Interviewer: The target is a YD repeat-containing protein from Acetobacteroides hydrogenigenes, possibly one domain of it: MLITTTKTYGLTGNVEYVSEKIEKVTLAKDWNYTIDTKEPYCFISNKYFNRNGVVDSVVYLNKDSILLSKVLYNYNNDDNKGIFSIQYNNIGKKIYENICVNQEDSIAYFKTINADNKDIESKSWTKIVNNKTVWQKSENVKSKLISEWIYKIDNNGQDIEIKTKNSFDKKQNINIVKIKYIEYDKCGNWTKRIEFNDSDKNASLVKTRLIKYYE

The starting design is a 73-residue minibinder: MDTRMEVRSMTVQLKDGQWAFAEIDRIEDDDGEVTWELTIRIMSDPDSSSSFTIEGSLEDVLDALKEITEEVR

A model of the two together, with the target as the first chain:
């Protein structure tokens, strides 16, 4: 239950890795888009899966493919309490530990620990139903930022809408992100999707995936 | 009719280790009044997008940015 797999990300098949690129776009009529070249940004995540479909690591890169950080997952035995993952910076220094405290009623509870000073930086909760994340919440201890994600999933297990709630400094923002899938590969996994923020129409994103499969 | 100008955007790390984009915009309304917006768009795990906007003076949005983000280390 506390294991992150290909099914967690709506992937089918014997996936070896997924490279996901996120770019800010200006959305035009009929879901056509342009990438903003004046101040372009992109975020790259590379997720690596073992042959059992379990994620082993994630690598985060900036727009120039320069390493930002790496996360290694730890799947110990039965209840998997304790260290769930460790984040390392670009020179291999441990900067955060994500600790699984418990899991009850399909909800896993985590604490994120600053590796330098051992402060608790955040508390978070993830609810998984039918191998898909349906709800997440995080509470940042120092900034008091509270973030919540509520996922609407179609019959095929794909995210079609994400309602987000963010609270900071006693003010709350609620956004509805709608998702349109543009391209798929031969295995039926999406490789391009557009995310439209209903509350900020200029904050649309395109996510593009390169998916590699084991043999 | 408001005039929006993106002044700066950058990749930042939140204090809990999540990666995000931060965007600062200057907004001038028809009366010449200026407001500033900080938009934080969370991009790393949990593999989904989330965004929020903080409005105020330039000092307000810069203070919020400092409070929410961590020095890259």

What does the site look like?

Designer: It is mostly strands. Binder Trp19 rests against target Phe43, Tyr60 and Leu68, while the binder's fourth strand hydrogen-bonds to target Asn166, Asn173 and Asn175. The binder's helix leans on target Phe168. These structures and the binding effects, however plausible, are computed rather than measured.

Interviewer: Which better describes the candidate with binder aspartate 45 to isoleucine: stronger than the starting design, or weaker?

Designer: Neither; it is predicted to bind equivalently. This loop residue trades hydrogen bonds with target Tyr60 and Tyr73 for packing on Trp149, perhaps an even exchange. The starting design remains the parent sequence, the best so far, on which mutations are made.

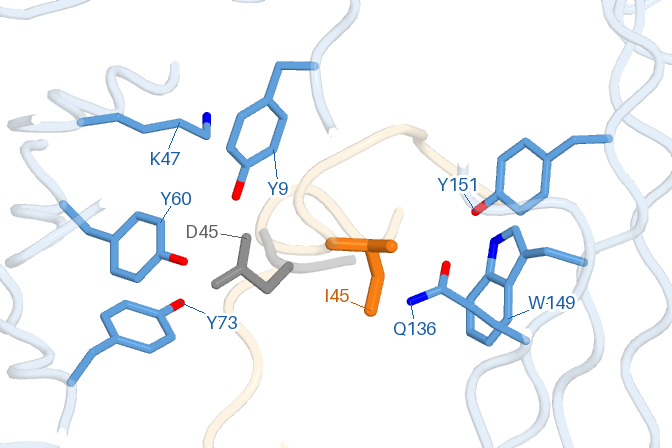
Aspartate 45 (gray) to isoleucine (orange), with target residues including Tyr60, Tyr73 and Trp149 in blue. These views use one predicted model apiece and draw its polar contacts as dashes; only those that persist from model to model count as bonds in the text.

Interviewer: Could glutamate 67 to serine cost the binder some of its grip?

Designer: No, the predicted grip stays as before. Glutamate lies against target Ser143 and Phe168, which the shorter serine only grazes, so that helix contact seems to contribute little. The parent sequence stands.

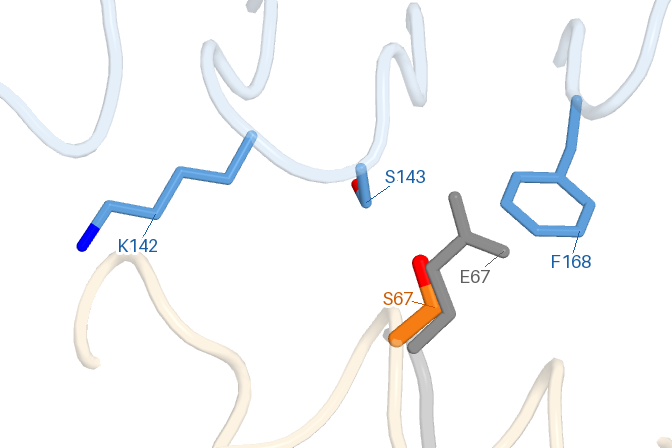
Glutamate 67 to serine, beside target Ser143 and Phe168.

Interviewer: Describe the change in predicted affinity from glutamine 13 to methionine with phenylalanine 52 to leucine.

Designer: Predicted affinity holds steady. In the first strand, position 13 swaps a hydrogen bond to target Gln87 for packing on Ile95. In the fourth, position 52 keeps target Asn166 but leaves Leu145 and Asn173 for Phe168. New nonpolar contacts may offset the losses. Neither mutation is kept.

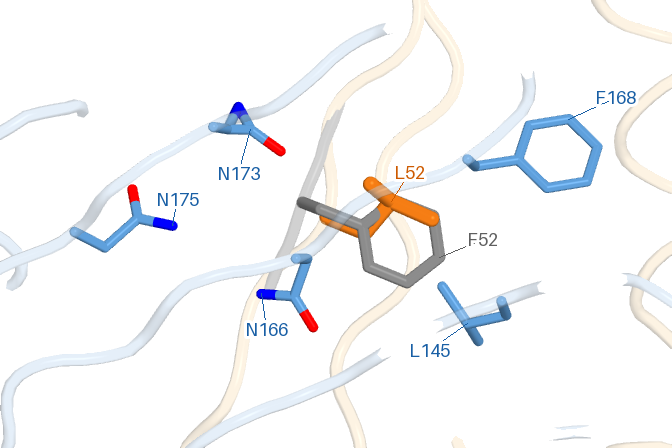
Phenylalanine 52 to leucine, among target Leu145, Asn166, Phe168 and Asn173.

Interviewer: Any binding penalty from arginine 41 to tyrosine with serine 49 to threonine?

Designer: None; it's a predicted bonus. In the third strand, arginine hydrogen-bonds to target Tyr41 and touches Ala203 and Leu205. Its replacement packs against target Lys24 and Ala203 and bonds to the Asn202 backbone. In the fourth strand, threonine keeps serine's hydrogen bond to target Glu195, bonds to Lys207 too, and meets Leu205. The backbone of binder Asp47 also gains a bond to target Lys207.

Both new side chains combine a hydroxyl with nonpolar surface, which may suit this mixed patch, though neither can be credited alone. Both enter the parent sequence.

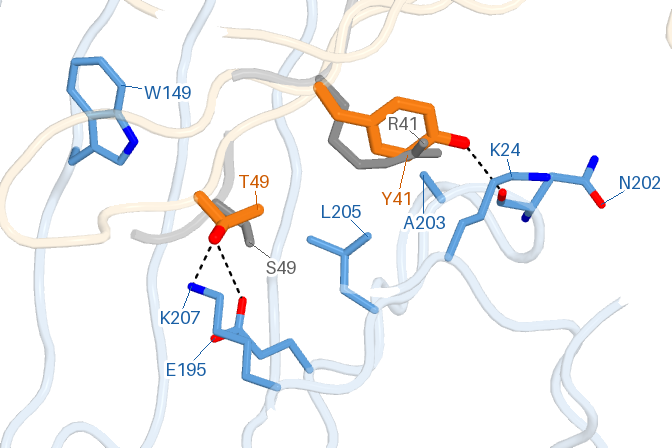
Arginine 41 to tyrosine and serine 49 to threonine, with target Lys24, Glu195, Ala203, Leu205 and Lys207.

Interviewer: What's the verdict on arginine 4 to leucine?

Designer: Neutral. Predicted binding is unchanged. This first-strand arginine only brushes target Asn202, and leucine finds no lasting partner, so little seems at stake. Arginine stays.

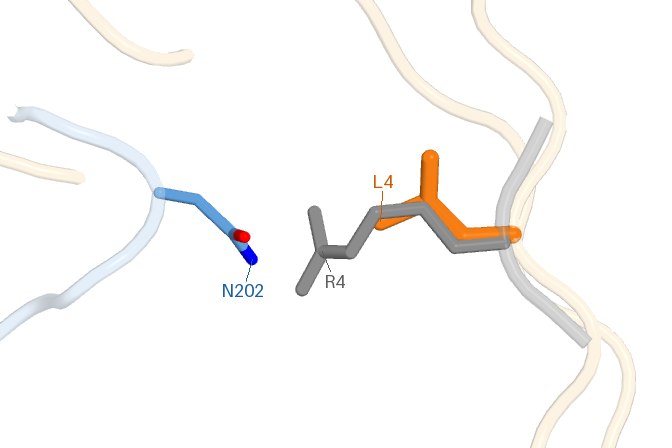
Arginine 4 to leucine, near target Asn202.

Interviewer: Determine whether binding rises after isoleucine 68 to leucine.

Designer: Yes, it rises in the prediction. From the helix, isoleucine contacts target Phe168, whereas leucine reaches Leu145 as well. The two are the same size, but leucine branches farther from the backbone, which probably fits this hydrophobic patch better. It also tends to favor helices. The parent sequence takes it up.

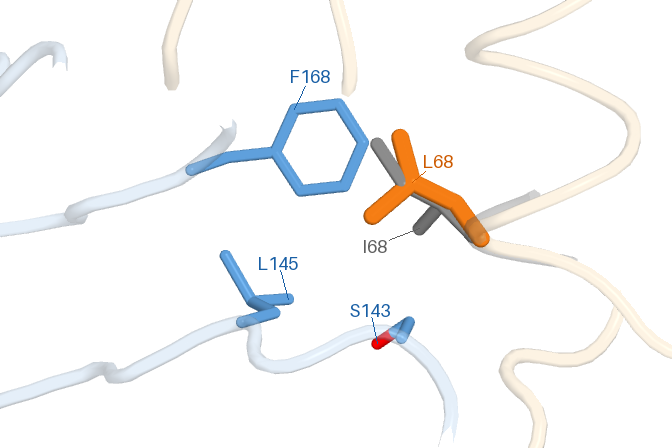
Isoleucine 68 to leucine, beside target Leu145 and Phe168.

Interviewer: Is the candidate with glutamine 13 to methionine alone a stronger binder than the parent sequence, or a weaker one?

Designer: Neither; modelled binding is equivalent. The hydrogen bond to target Gln87 again gives way to packing on Ile95, suggesting that either a polar or a nonpolar contact serves here. Glutamine stays.

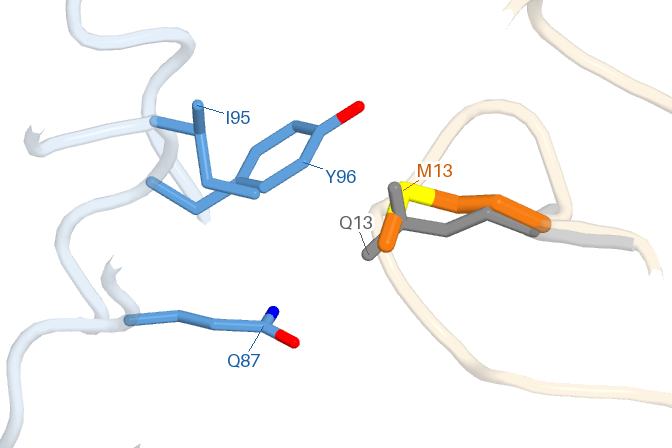
Glutamine 13 to methionine, with target Gln87 and Ile95.

Interviewer: Could alanine 64 to serine loosen the binder's grip?

Designer: No, the computed grip is the same. Both small side chains sit against target Phe168 from the helix, and the added hydroxyl finds no hydrogen bond on the target. The mutation is left out.

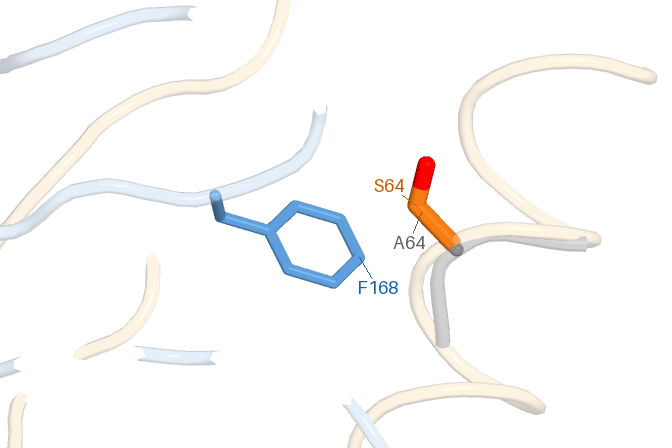
Alanine 64 to serine, next to target Phe168.

Interviewer: Describe what glutamate 6 to arginine does to predicted affinity.

Designer: Predicted affinity holds level. This first-strand glutamate forms a salt bridge with target Lys24 in the starting design, but has no stable contact in the present parent sequence. Arginine puts a positive charge near that lysine, apparently a tolerable mismatch. Glutamate remains.

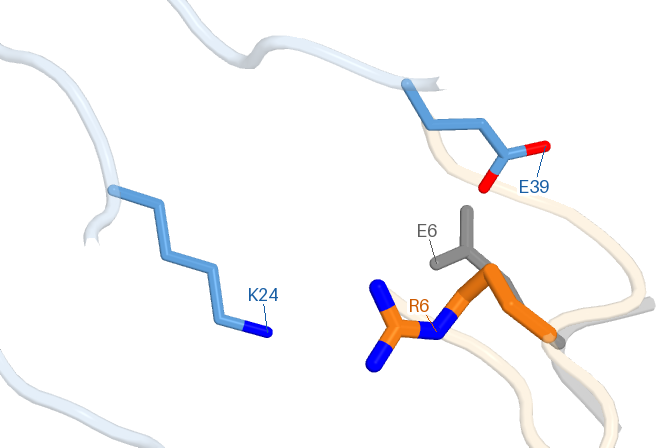
Glutamate 6 to arginine, near target Lys24 and Glu39.

Interviewer: Any binding penalty from aspartate 45 to phenylalanine?

Designer: None is predicted, and no bonus either. In this parent sequence, aspartate hydrogen-bonds to target Tyr9 and Tyr73. The ring instead lies against target Ser124, Gln136, Ser138 and Trp149. As with isoleucine, packing may simply repay the lost bonds, and aspartate is retained.

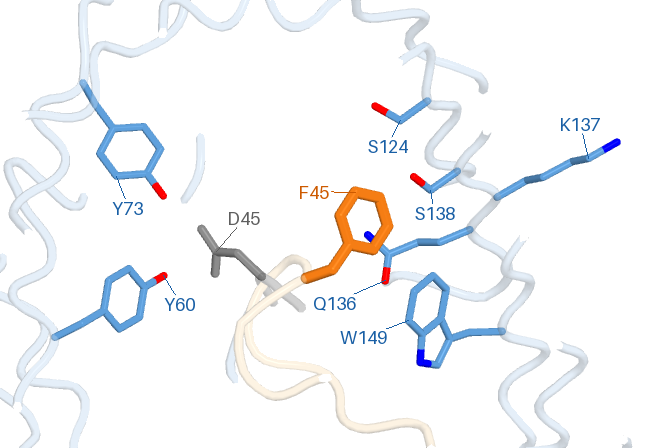
Aspartate 45 to phenylalanine, with target Tyr73, Ser124, Gln136, Ser138 and Trp149.

Interviewer: What's the verdict on leucine 68 to glutamine with glutamate 70 to serine?

Designer: Unfavorable, with weaker predicted binding. Glutamine keeps target Phe168 and bonds to the Ser143 backbone, but gives up Leu145. Binder Ala64 also loses target Phe168. Loop position 70 only skims target Tyr96 before and after. Lost hydrophobic packing is the likelier cause, though the pair leaves that unproven. Both are dropped.

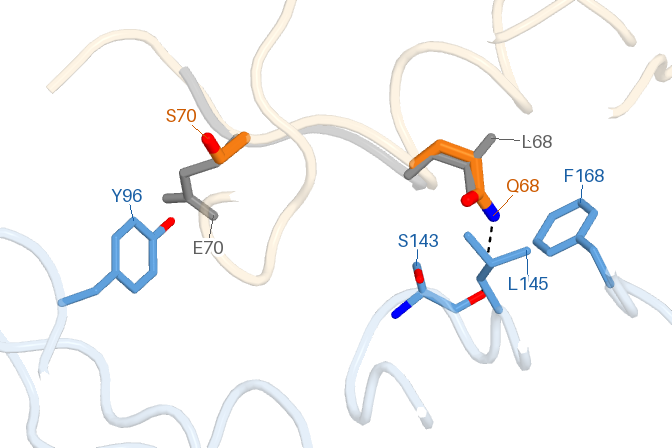
Leucine 68 to glutamine and glutamate 70 to serine, with target Tyr96, Ser143, Leu145 and Phe168.

Interviewer: Determine whether binding rises after phenylalanine 21 to lysine with serine 50 to glycine.

Designer: No, it is predicted to fall. The second-strand phenylalanine rests on target Tyr41, while lysine scarcely reaches Lys24 and Cys42. The fourth-strand serine fits against target Trp149 and Thr164 and hydrogen-bonds to Asn166; glycine loses the bond and most of that packing. Either loss could matter, as could glycine's flexibility in a strand. The parent sequence stands.

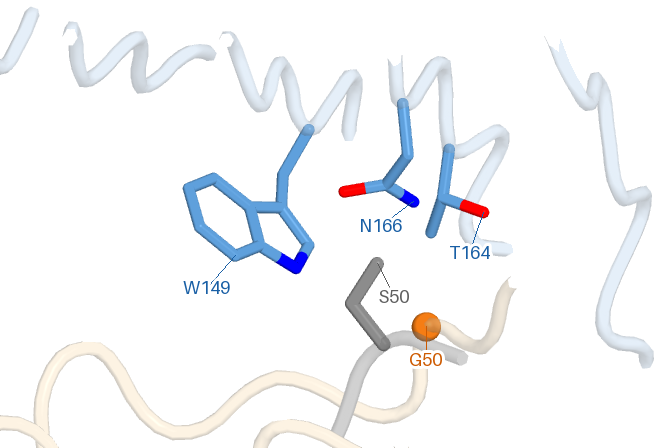
Serine 50 to glycine, beside target Trp149, Thr164 and Asn166.

Interviewer: Which better describes the aspartate 16 to isoleucine candidate: stronger than the parent sequence, or weaker?

Designer: Far weaker, by prediction. The loop aspartate sits against target Glu121 and Ser122. With isoleucine, the binder cannot be placed reliably on the target, so contacts don't explain the drop. Perhaps the loop needs a shape that aspartate adopts more easily than a bulky, branched residue. Aspartate stays.

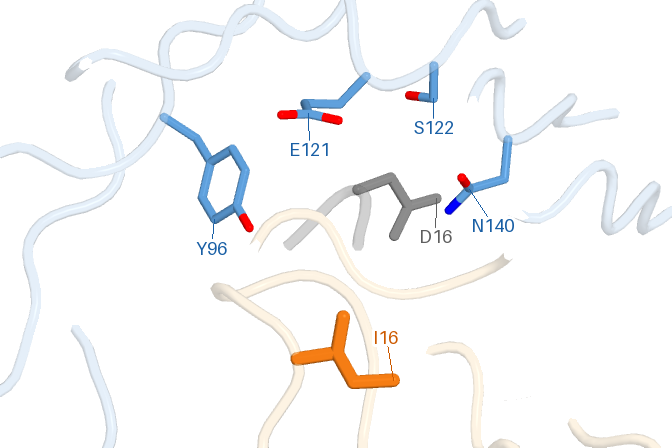
Aspartate 16 to isoleucine, laid onto the parent sequence's pose near target Glu121 and Ser122.

Interviewer: Could phenylalanine 21 to histidine with aspartate 45 to lysine cost some grip?

Designer: Yes, the predicted grip loosens sharply. Histidine still meets target Tyr41, but position 45 exchanges its bonds to target Tyr9 and Tyr73 for a backbone hydrogen bond with Gln136. Binder Trp19 also loses its packing on target Tyr60 and Ser69 and its bond to Gln87.

Since isoleucine and phenylalanine are tolerated at 45, losing aspartate alone is an unlikely explanation. The positive charge, the more polar ring at 21, or both may unsettle the tryptophan. Neither is kept.

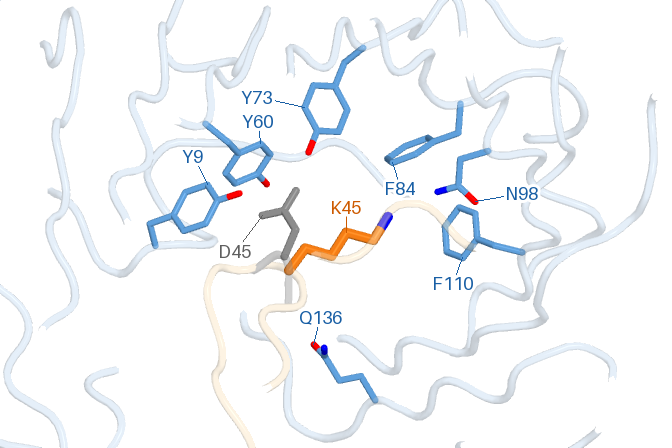
Aspartate 45 to lysine, with target Tyr9, Tyr60, Tyr73 and Gln136.

Interviewer: Describe the change in predicted affinity from serine 48 to glycine.

Designer: Predicted affinity holds steady. This fourth-strand serine leans on target Trp149, while glycine has only glancing contact with Trp149, Tyr151 and Lys207. The side chain seems dispensable, but with no gain the parent sequence keeps it.

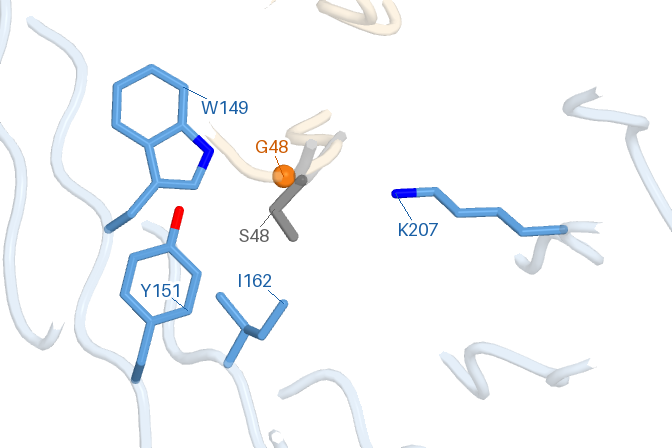
Serine 48 to glycine, near target Trp149, Tyr151 and Lys207.

Interviewer: Any binding penalty from glutamate 67 to proline with leucine 68 to lysine?

Designer: Yes, a large predicted penalty. The original residues together cover target Ser143, Leu145 and Phe168, and the candidate has no dependable bound arrangement to compare. Proline may disrupt the helix, and lysine would bring charge to a hydrophobic patch, but their effects can't be separated. Both are discarded.

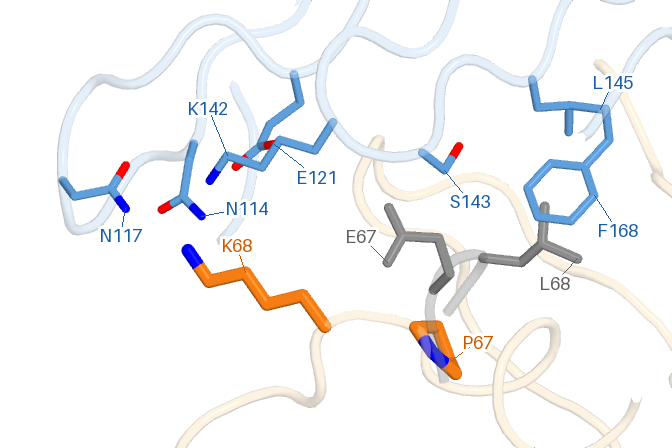
Glutamate 67 to proline and leucine 68 to lysine, laid onto the parent sequence's pose near target Ser143, Leu145 and Phe168.

Interviewer: Which design comes out best overall?

Designer: The one carrying arginine 41 to tyrosine, serine 49 to threonine and isoleucine 68 to leucine. It is predicted to bind better than the start, with a confidently modelled interface. Its sequence is: MDTRMEVRSMTVQLKDGQWAFAEIDRIEDDDGEVTWELTIYIMSDPDSTSSFTIEGSLEDVLDALKELTEEVR

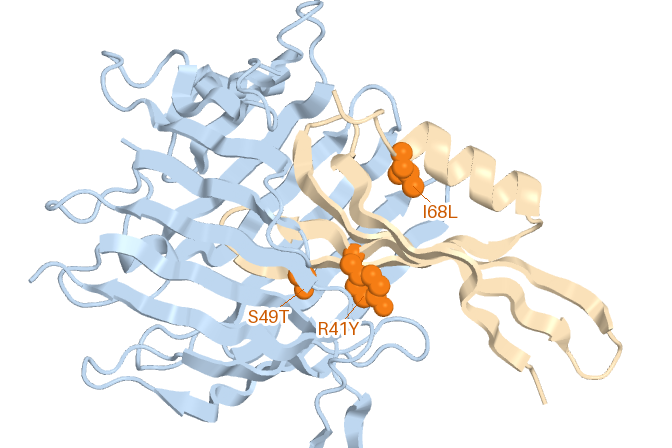
The final complex, with the target pale blue, the binder pale orange and the side chains that differ from the start as orange spheres.

Interviewer: What does this target want from a binder?

Designer: The predictions favor leucine at binder position 68, against target Leu145 and Phe168. They also favor tyrosine at 41 together with threonine at 49, which in the final model meet target Tyr41 and Ala203, and Leu205 and Lys207, respectively.

The modelled interface also rests on binder Trp19 and Met43 around target Phe43, the fourth strand's hydrogen bonds to the target's asparagines, and binder Arg73's salt bridge with target Asp116. No candidate varies 19, 43 or 73, so their importance is inferred from contacts. Binder positions 4, 6, 13, 48 and 64 accept their substitutions without benefit, as do 45 with hydrophobic residues and 67 with serine.

The predictions favor keeping aspartate at 16 and avoiding isoleucine there. With less certainty, because the mutations come in pairs, they favor keeping phenylalanine at 21 and serine at 50, and avoiding lysine at 45, proline at 67, and polar or charged side chains at 68.